Mutating a helical minibinder against a bacterial SUF system NifU family Fe-S cluster assembly protein

Target sequence: MALEELYQEIILDHYRHPRNKGKIEDPDIHEHATNPLCGDEIDISAKVENGVIKEVKFSGQGCSISQSSASLLTEALKGKTLEEAETFIAAFREMLAGHELPEDTGIDFGELEALRGVTKFPARLKCATLAWNTAQEAIKAFEKTHSNH

Starting binder: SRAARRAALQRRLRLLQGLLPMNQRDLAKDERWAAAYRRKVEQGAGIPPGEARRTLRDYAQDLVKMRAIVREIQGQIRDTQAQL

The two are predicted to dock like this:
Amino acid sequence: MALEELYQEIILDHYRHPRNKGKIEDPDIHEHATNPLCGDEIDISAKVENGVIKEVKFSGQGCSISQSSASLLTEALKGKTLEEAETFIAAFREMLAGHELPEDTGIDFGELEALRGVTKFPARLKCATLAWNTAQEAIKAFEKTHSNH
Amino acid sequence: SRAARRAALQRRLRLLQGLLPMNQRDLAKDERWAAAYRRKVEQGAGIPPGEARRTLRDYAQDLVKMRAIVREIQGQIRDTQAQL
Repeated sequence: MALEELYQEIILDHYRHPRNKGKIEDPDIHEHATNPLCGDEIDISAKVENGVIKEVKFSGQGCSISQSSASLLTEALKGKTLEEAETFIAAFREMLAGHELPEDTGIDFGELEALRGVTKFPARLKCATLAWNTAQEAIKAFEKTHSNH
Repeated sequence: SRAARRAALQRRLRLLQGLLPMNQRDLAKDERWAAAYRRKVEQGAGIPPGEARRTLRDYAQDLVKMRAIVREIQGQIRDTQAQL
């Protein structure tokens, strides 16, 4: 019952074997954030070419939820345009808010479904969203710099 | 089949044995941060009272659920071992 509230197998895999962990040396997008209630830290860096996210990496430390969420984020956003990434981030936030997405949106969360159960854990919800909020802020900052000259 | 059933139980046991330390570590971390936050509130760290109450409530709710998850994993390990 309580165990079924989280897809623990996928979380364990991404916690033990994080994808795209590291830092990009000269990134186009870079942002850092912390969760002050648990001390989790996430750093997101990415390279963007022709409006497409070509590389994305995360680093930091934290609980299994924040680390696995960041690992999943890097897989989800790689290869997307900035517009697609922002749409995807918004959709993921709606999922974590407990809202159903319309079936015709075409968005497939894949392994991110593993994080759906975090809605039952108020403090852990912030762990699940930390990397996604960080990425959203990084994309906003990039777009502001490249559109407000 | 009997062999397929045993293999499934062994896979389940290995998964549960991997999950236990991960969840215990997360619980211990949450317990430490909740205790530290409570001490800050008690020492008058200037946290708005409404924020302090809400945050302490969130910790308490999560800790109850996290402890239940750890107990459930431990119970499922014992039950799976008994079926092998």

All structures and changes in binding described here were predicted, and none was measured.

1. The first design changed aspartate 62 to isoleucine, methionine 66 to asparagine and glutamine 76 to phenylalanine, all in the binder's second helix. It was predicted to hurt binding severely. In the parent, the best design so far, Asp62 hydrogen-bonded to the backbone of target Ala123 and Arg124, Met66 lay against Arg124, and Gln76 grazed target Leu3. The mutant had no reliable bound structure. Isoleucine's side chain cannot accept hydrogen bonds, a plausible cause, though all three mutations shared the result.

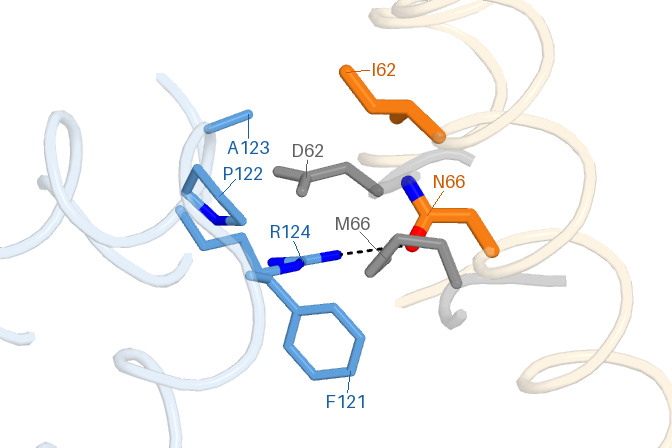
Aspartate 62 to isoleucine and methionine 66 to asparagine near target Phe121 to Arg124, with old side chains gray, new ones orange and target residues blue. Dashes in these pictures mark polar contacts in a single prediction; the text follows the consensus of the predictions, so the two can differ.

2. Changing asparagine 23 to arginine and aspartate 58 to proline appeared inconsequential for predicted binding, and the parent was kept. Binder position 23 gave up its hydrogen bond to target Gln8, while Pro58 rested on target Pro122 as the aspartate had. The salt bridge to target Arg124 passed from binder Asp26 to Asp30, which may have offset the losses.

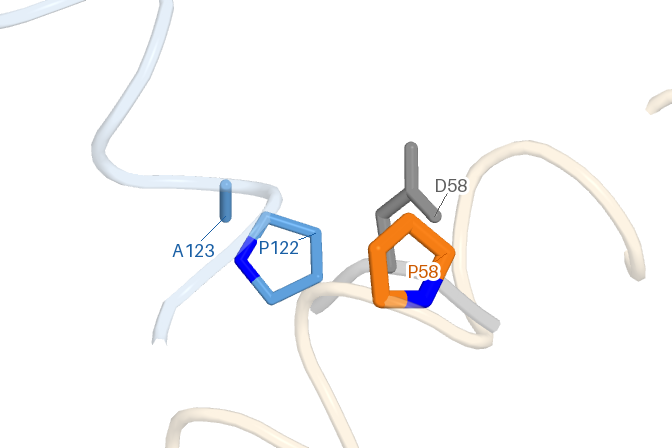
Aspartate 58 to proline, beside target Pro122 and Ala123.

3. When the binder took on leucine 19 to histidine, aspartate 26 to asparagine and tyrosine 59 to leucine, its predicted engagement was greatly impaired. In the parent's first helix, Leu19 packed against target Gln8 and Leu12, and Asp26 hydrogen-bonded to Ser64 and paired with Arg124. From the second helix, Tyr59 bonded to the backbone of target Leu37. No dependable complex emerged, perhaps because a nonpolar contact, a charge and a hydroxyl were altered together.

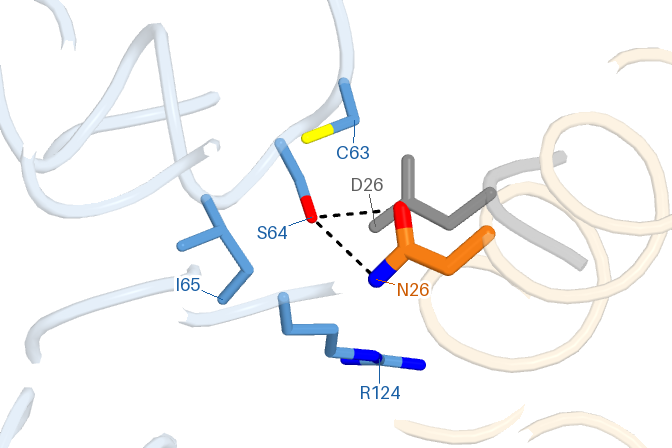
Aspartate 26 to asparagine, with target Cys63, Ser64, Ile65 and Arg124.

4. Next came aspartate 26 to glutamate and aspartate 58 to asparagine. The pair was computed to hurt binding badly. Glu26 kept the bonds to target Ser64 and Arg124, but Asn58 left target Pro122. Binder Leu19 and Met22 moved from target Gln8 and Ile11 toward Tyr7. The longer glutamate may have held its partners only by displacing the first helix.

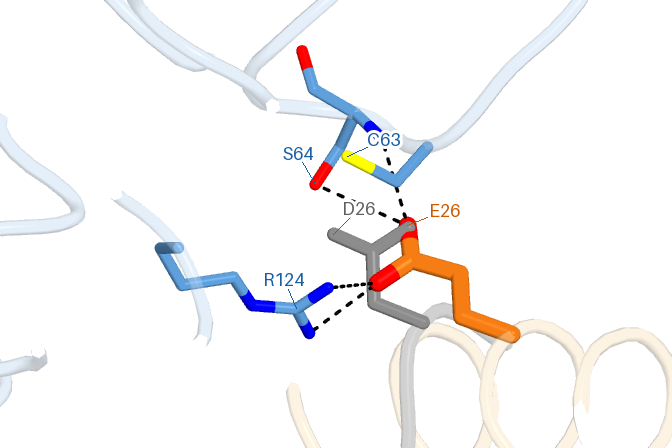
Aspartate 26 to glutamate, with target Cys63, Ser64 and Arg124.

5. The combination of arginine 25 to tyrosine, lysine 29 to glutamine and lysine 65 to glutamate appeared detrimental to modelled binding. Binder position 25 lost its hydrogen bond to target Tyr15, and position 29 lost its hold on Cys38 and Asp40. Binder Glu65 bonded to the backbone of target Ala123, whereas the lysine had reached that of Lys120, and the binder shifted. A backbone carbonyl needs a hydrogen-bond donor, so the acid probably had to settle elsewhere.

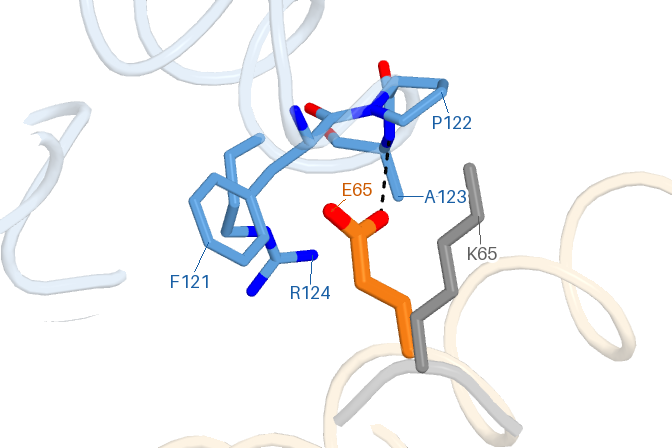
Lysine 65 to glutamate near target Phe121 to Arg124, with the old binder superimposed on the new pose.

6. With leucine 16 to proline, glutamine 61 to leucine and lysine 65 to aspartate, engagement was expected to be much weaker. Binder Leu16 and Gln61 had only brushed target Leu3 and Pro122, and their replacements made no lasting contact. Asp65, like the glutamate before it, abandoned target Lys120 for the Ala123 backbone, and the binder again moved. Proline may also have distorted the first helix.

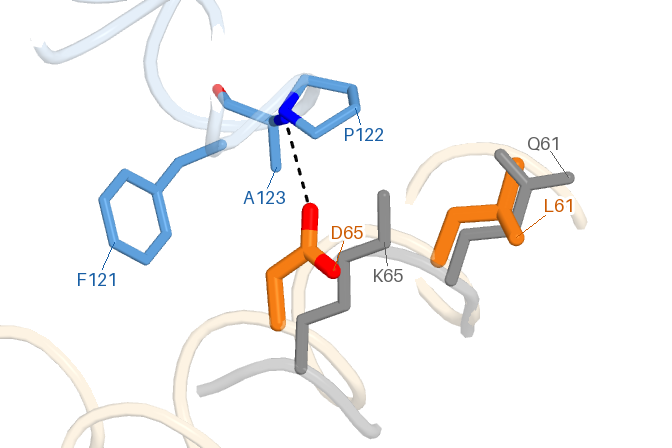
Lysine 65 to aspartate and glutamine 61 to leucine near target Phe121, Pro122 and Ala123, with the old binder superimposed on the new pose.

7. This design combined glycine 18 to tryptophan, aspartate 62 to serine and lysine 65 to glutamate. It hurt predicted binding severely and could not be placed with confidence. Binder Gly18 had lain close to target Leu12 and Arg16, where tryptophan may not have fitted. The other mutations removed the binder side chains that had bonded to the target backbone at Lys120, Ala123 and Arg124.

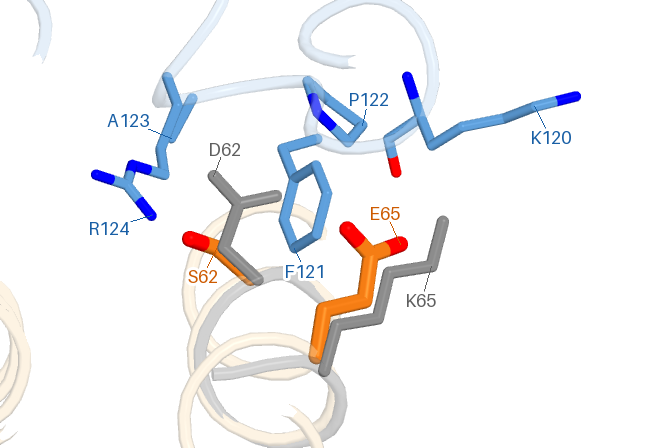
Lysine 65 to glutamate and aspartate 62 to serine near target Lys120 to Arg124, with the variant superimposed on the earlier design's pose.

8. Changing glutamate 72 to arginine and glutamine 74 to arginine appeared beneficial to predicted binding, and this design became the parent. Late in the second helix, Glu72 had touched target Leu3, but neither arginine contacted the target steadily. Binder Asp58 gained a contact with target Ala123. These contacts did not explain the gain, although added positive charge might have suited the target's acidic N-terminal region.

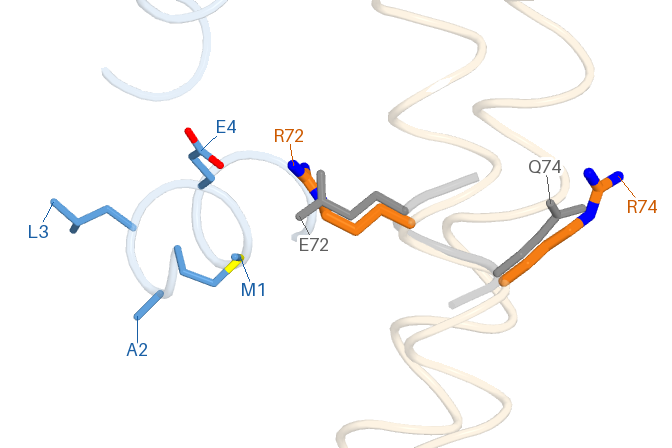
Glutamate 72 to arginine and glutamine 74 to arginine, with target Met1, Ala2, Leu3 and Glu4.

9. Once the new parent took on leucine 19 to threonine, arginine 25 to tryptophan and aspartate 62 to leucine, its computed engagement fell sharply. No trustworthy complex was obtained. Threonine offered less nonpolar surface to target Leu12, and binder Arg25 was no longer there to bond to target Tyr15 and Gly62. Leu62, though close to aspartate in shape, could not accept hydrogen bonds from the target backbone.

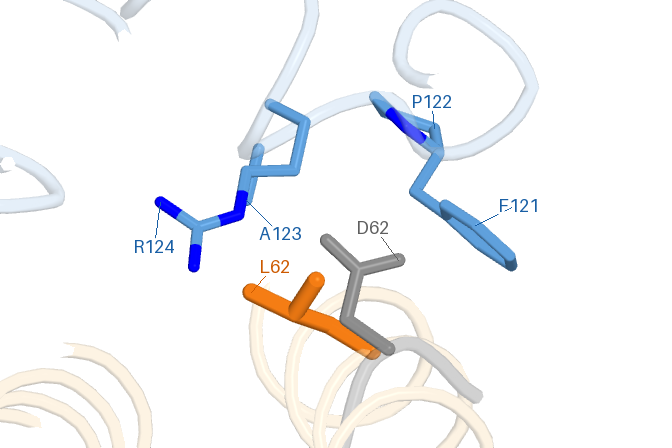
Aspartate 62 to leucine, with target Phe121 to Arg124.

10. The next mutations were glycine 18 to tryptophan, aspartate 26 to glutamine and aspartate 62 to serine. They were predicted to hurt binding greatly, leaving the binder's position unresolved. Both binder aspartates had engaged target Arg124, Asp26 through its charge and Asp62 through its backbone. Neutral replacements probably served this basic site poorly, though crowding by Trp18 could also have contributed.

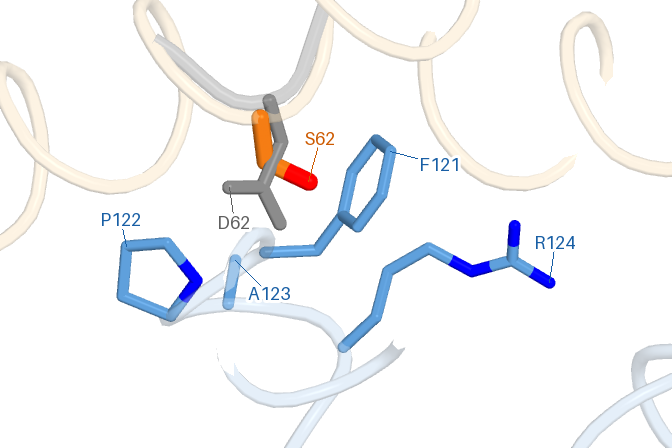
Aspartate 62 to serine near target Phe121 to Arg124, with the variant superimposed on the earlier design's pose.

11. The set of arginine 11 to tyrosine, arginine 12 to isoleucine and aspartate 58 to glycine appeared strongly detrimental to modelled binding. Binder Tyr11 found new contacts with target Met1 and Glu9, but Ile12 lost the salt bridge to Glu5, and Gly58 lost Pro122 and Ala123. Binder Trp33 and Tyr37 also let go of target Leu37. Glycine, which lacks a side chain and destabilizes helices, may have loosened the interface beyond its own position.

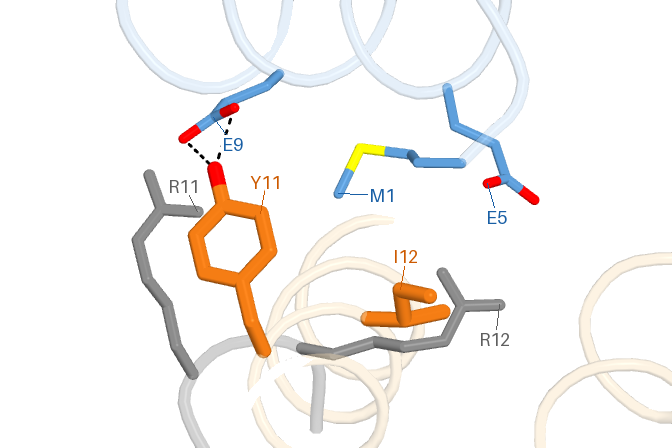
Arginine 11 to tyrosine and arginine 12 to isoleucine, with target Met1, Glu5 and Glu9.

12. When the binder took on arginine 12 to tyrosine and lysine 65 to arginine, its predicted engagement was preserved, and the parent stayed. Tyr12 replaced the salt bridge to target Glu5 with a hydrogen bond and packing. Arg65 still bonded to the backbone of target Lys120 and lay against Phe121. Unlike the acids tried there, arginine was a long, positive donor, which likely let it stand in for lysine.

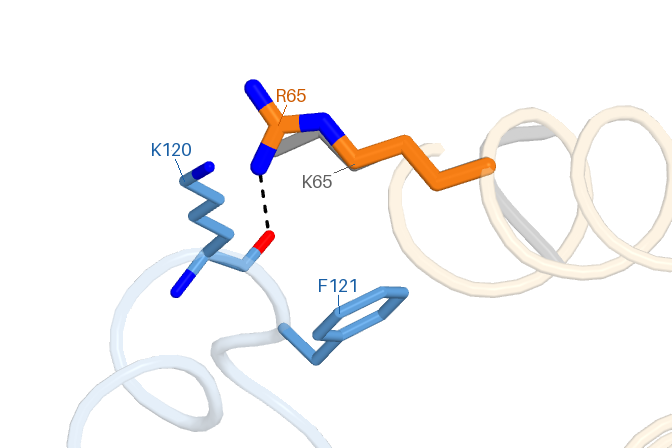
Lysine 65 to arginine, with target Lys120 and Phe121.

13. Tryptophan 33 to tyrosine was then paired with aspartate 62 to phenylalanine. The pair was computed to hurt binding badly. Tyr33 still touched target Cys38 and Gly39 but lost Leu37 and the hydrogen bond to the Cys38 backbone. Phe62 merely leaned on target Arg124, without the aspartate's backbone bonds. Binder Tyr37, Thr55 and Asp58 also lost contacts, suggesting that the bulky ring had pushed the binder away.

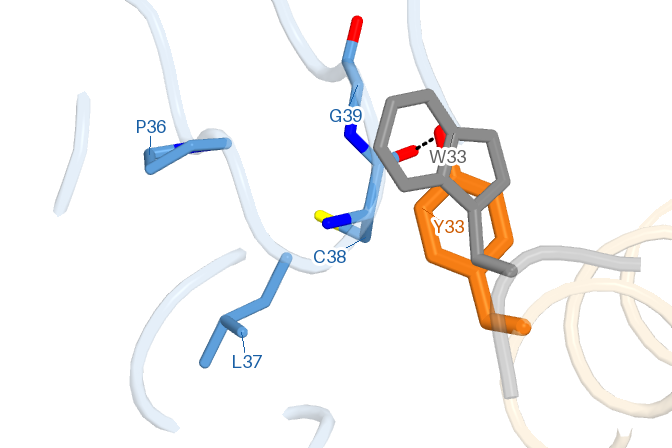
Tryptophan 33 to tyrosine, with target Pro36, Leu37, Cys38 and Gly39.

14. Changing arginine 25 to histidine, lysine 29 to histidine and tryptophan 33 to glutamate appeared beneficial to predicted binding, and this design became the parent. Along the first helix, His25 lost target Tyr15 but kept a bond to the Gly62 backbone. His29 packed against the target's loop cysteines, Cys38 and Cys63, and hydrogen-bonded to Asp40. Glu33 retained contact with target Leu37 and Cys38 and added a salt bridge to Lys126. The new packing and charge pair plausibly outweighed the release of target Leu37 by binder Thr55 and Tyr59, but no mutation was tested alone.

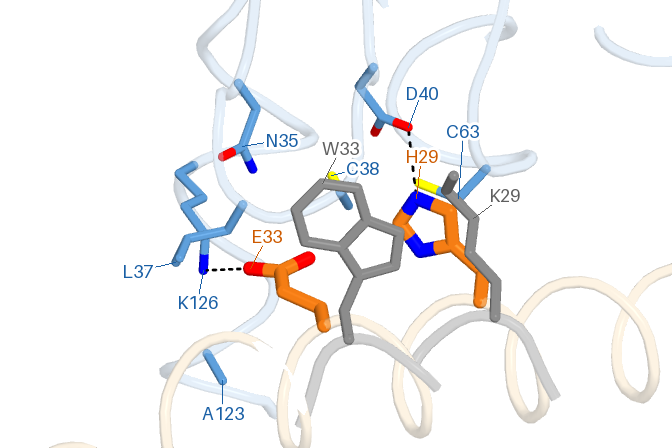
Tryptophan 33 to glutamate and lysine 29 to histidine, with target Asn35, Leu37, Cys38, Asp40, Cys63, Ala123 and Lys126.

15. With aspartate 26 to asparagine and lysine 65 to alanine, engagement was expected to be greatly impaired. Asn26 kept its hydrogen bonds to target Ser64 but could not form the salt bridge to Arg124. Ala65 still touched target Phe121 but lost the Lys120 backbone, and binder Glu33 parted from target Lys126. Similar shape at position 26 and packing at position 65 apparently could not make up for the missing polar links.

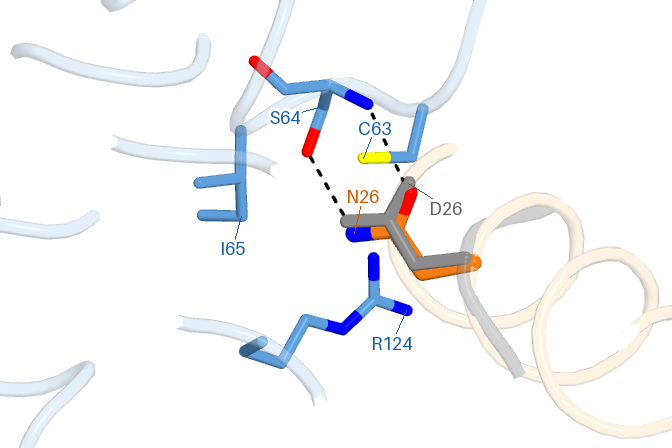
Aspartate 26 to asparagine, with target Cys63, Ser64, Ile65 and Arg124.

16. This design carried leucine 19 to valine, glutamate 33 to glutamine and aspartate 58 to glutamate. It was predicted to hurt binding. Val19 kept contact with target Gln8 and Leu12, and Glu58 with Pro122. Gln33 traded the salt bridge to target Lys126 and contact with Leu37 for a bond to the Cys38 backbone, while binder His29 slipped off Cys38. The lost charge pair was a likely cause, though valine's poorer fit to a helix may also have mattered.

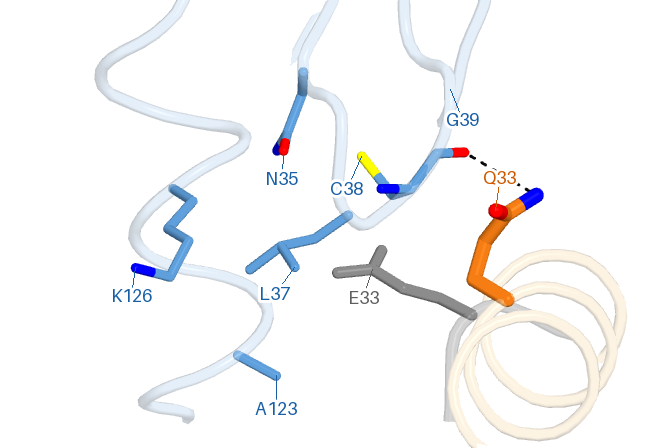
Glutamate 33 to glutamine, with target Asn35, Leu37, Cys38, Gly39, Ala123 and Lys126.

Design 14 was the best overall, with a confidently modelled interface and far better predicted binding than the start. It carried Arg72 and Arg74 from design 8, together with His25, His29 and Glu33.

Final binder: SRAARRAALQRRLRLLQGLLPMNQHDLAHDEREAAAYRRKVEQGAGIPPGEARRTLRDYAQDLVKMRAIVRRIRGQIRDTQAQL

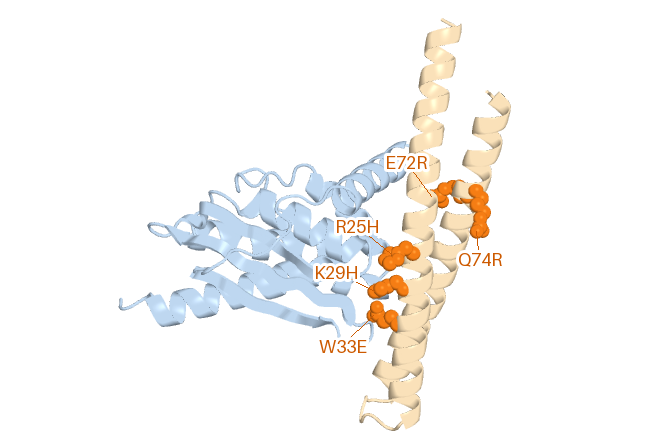
The whole final complex, with the target pale blue, the binder pale orange and side chains that differ from the start shown as orange spheres.

The predictions favored a binder built around two aspartates: Asp26, facing target Ser64 and Arg124, and Asp62, facing the backbone around Ala123. Every design that replaced either fared far worse, even with glutamate or asparagine at 26, although other mutations always came along. Binder position 65 favored lysine or arginine to reach the target's Lys120 backbone and lie against Phe121. At the target's cysteine loops, the preferred set was histidine at binder positions 25 and 29 with glutamate at 33, opposite target Lys126.

Nonpolar packing completed the modelled interface, with binder Leu19 and Met22 against target Leu12, Tyr37 against Leu37, and Met66 and Ile69 against Phe121. Binder position 12 accepted arginine or tyrosine opposite target Glu5, and the arginines at 72 and 74 were favored as a pair without steady contact. The predictions argued against replacing either key aspartate, placing an acid or alanine at 65, or giving up leucine at 19, and, less certainly, against tryptophan at 18, proline at 16 and glycine at 58.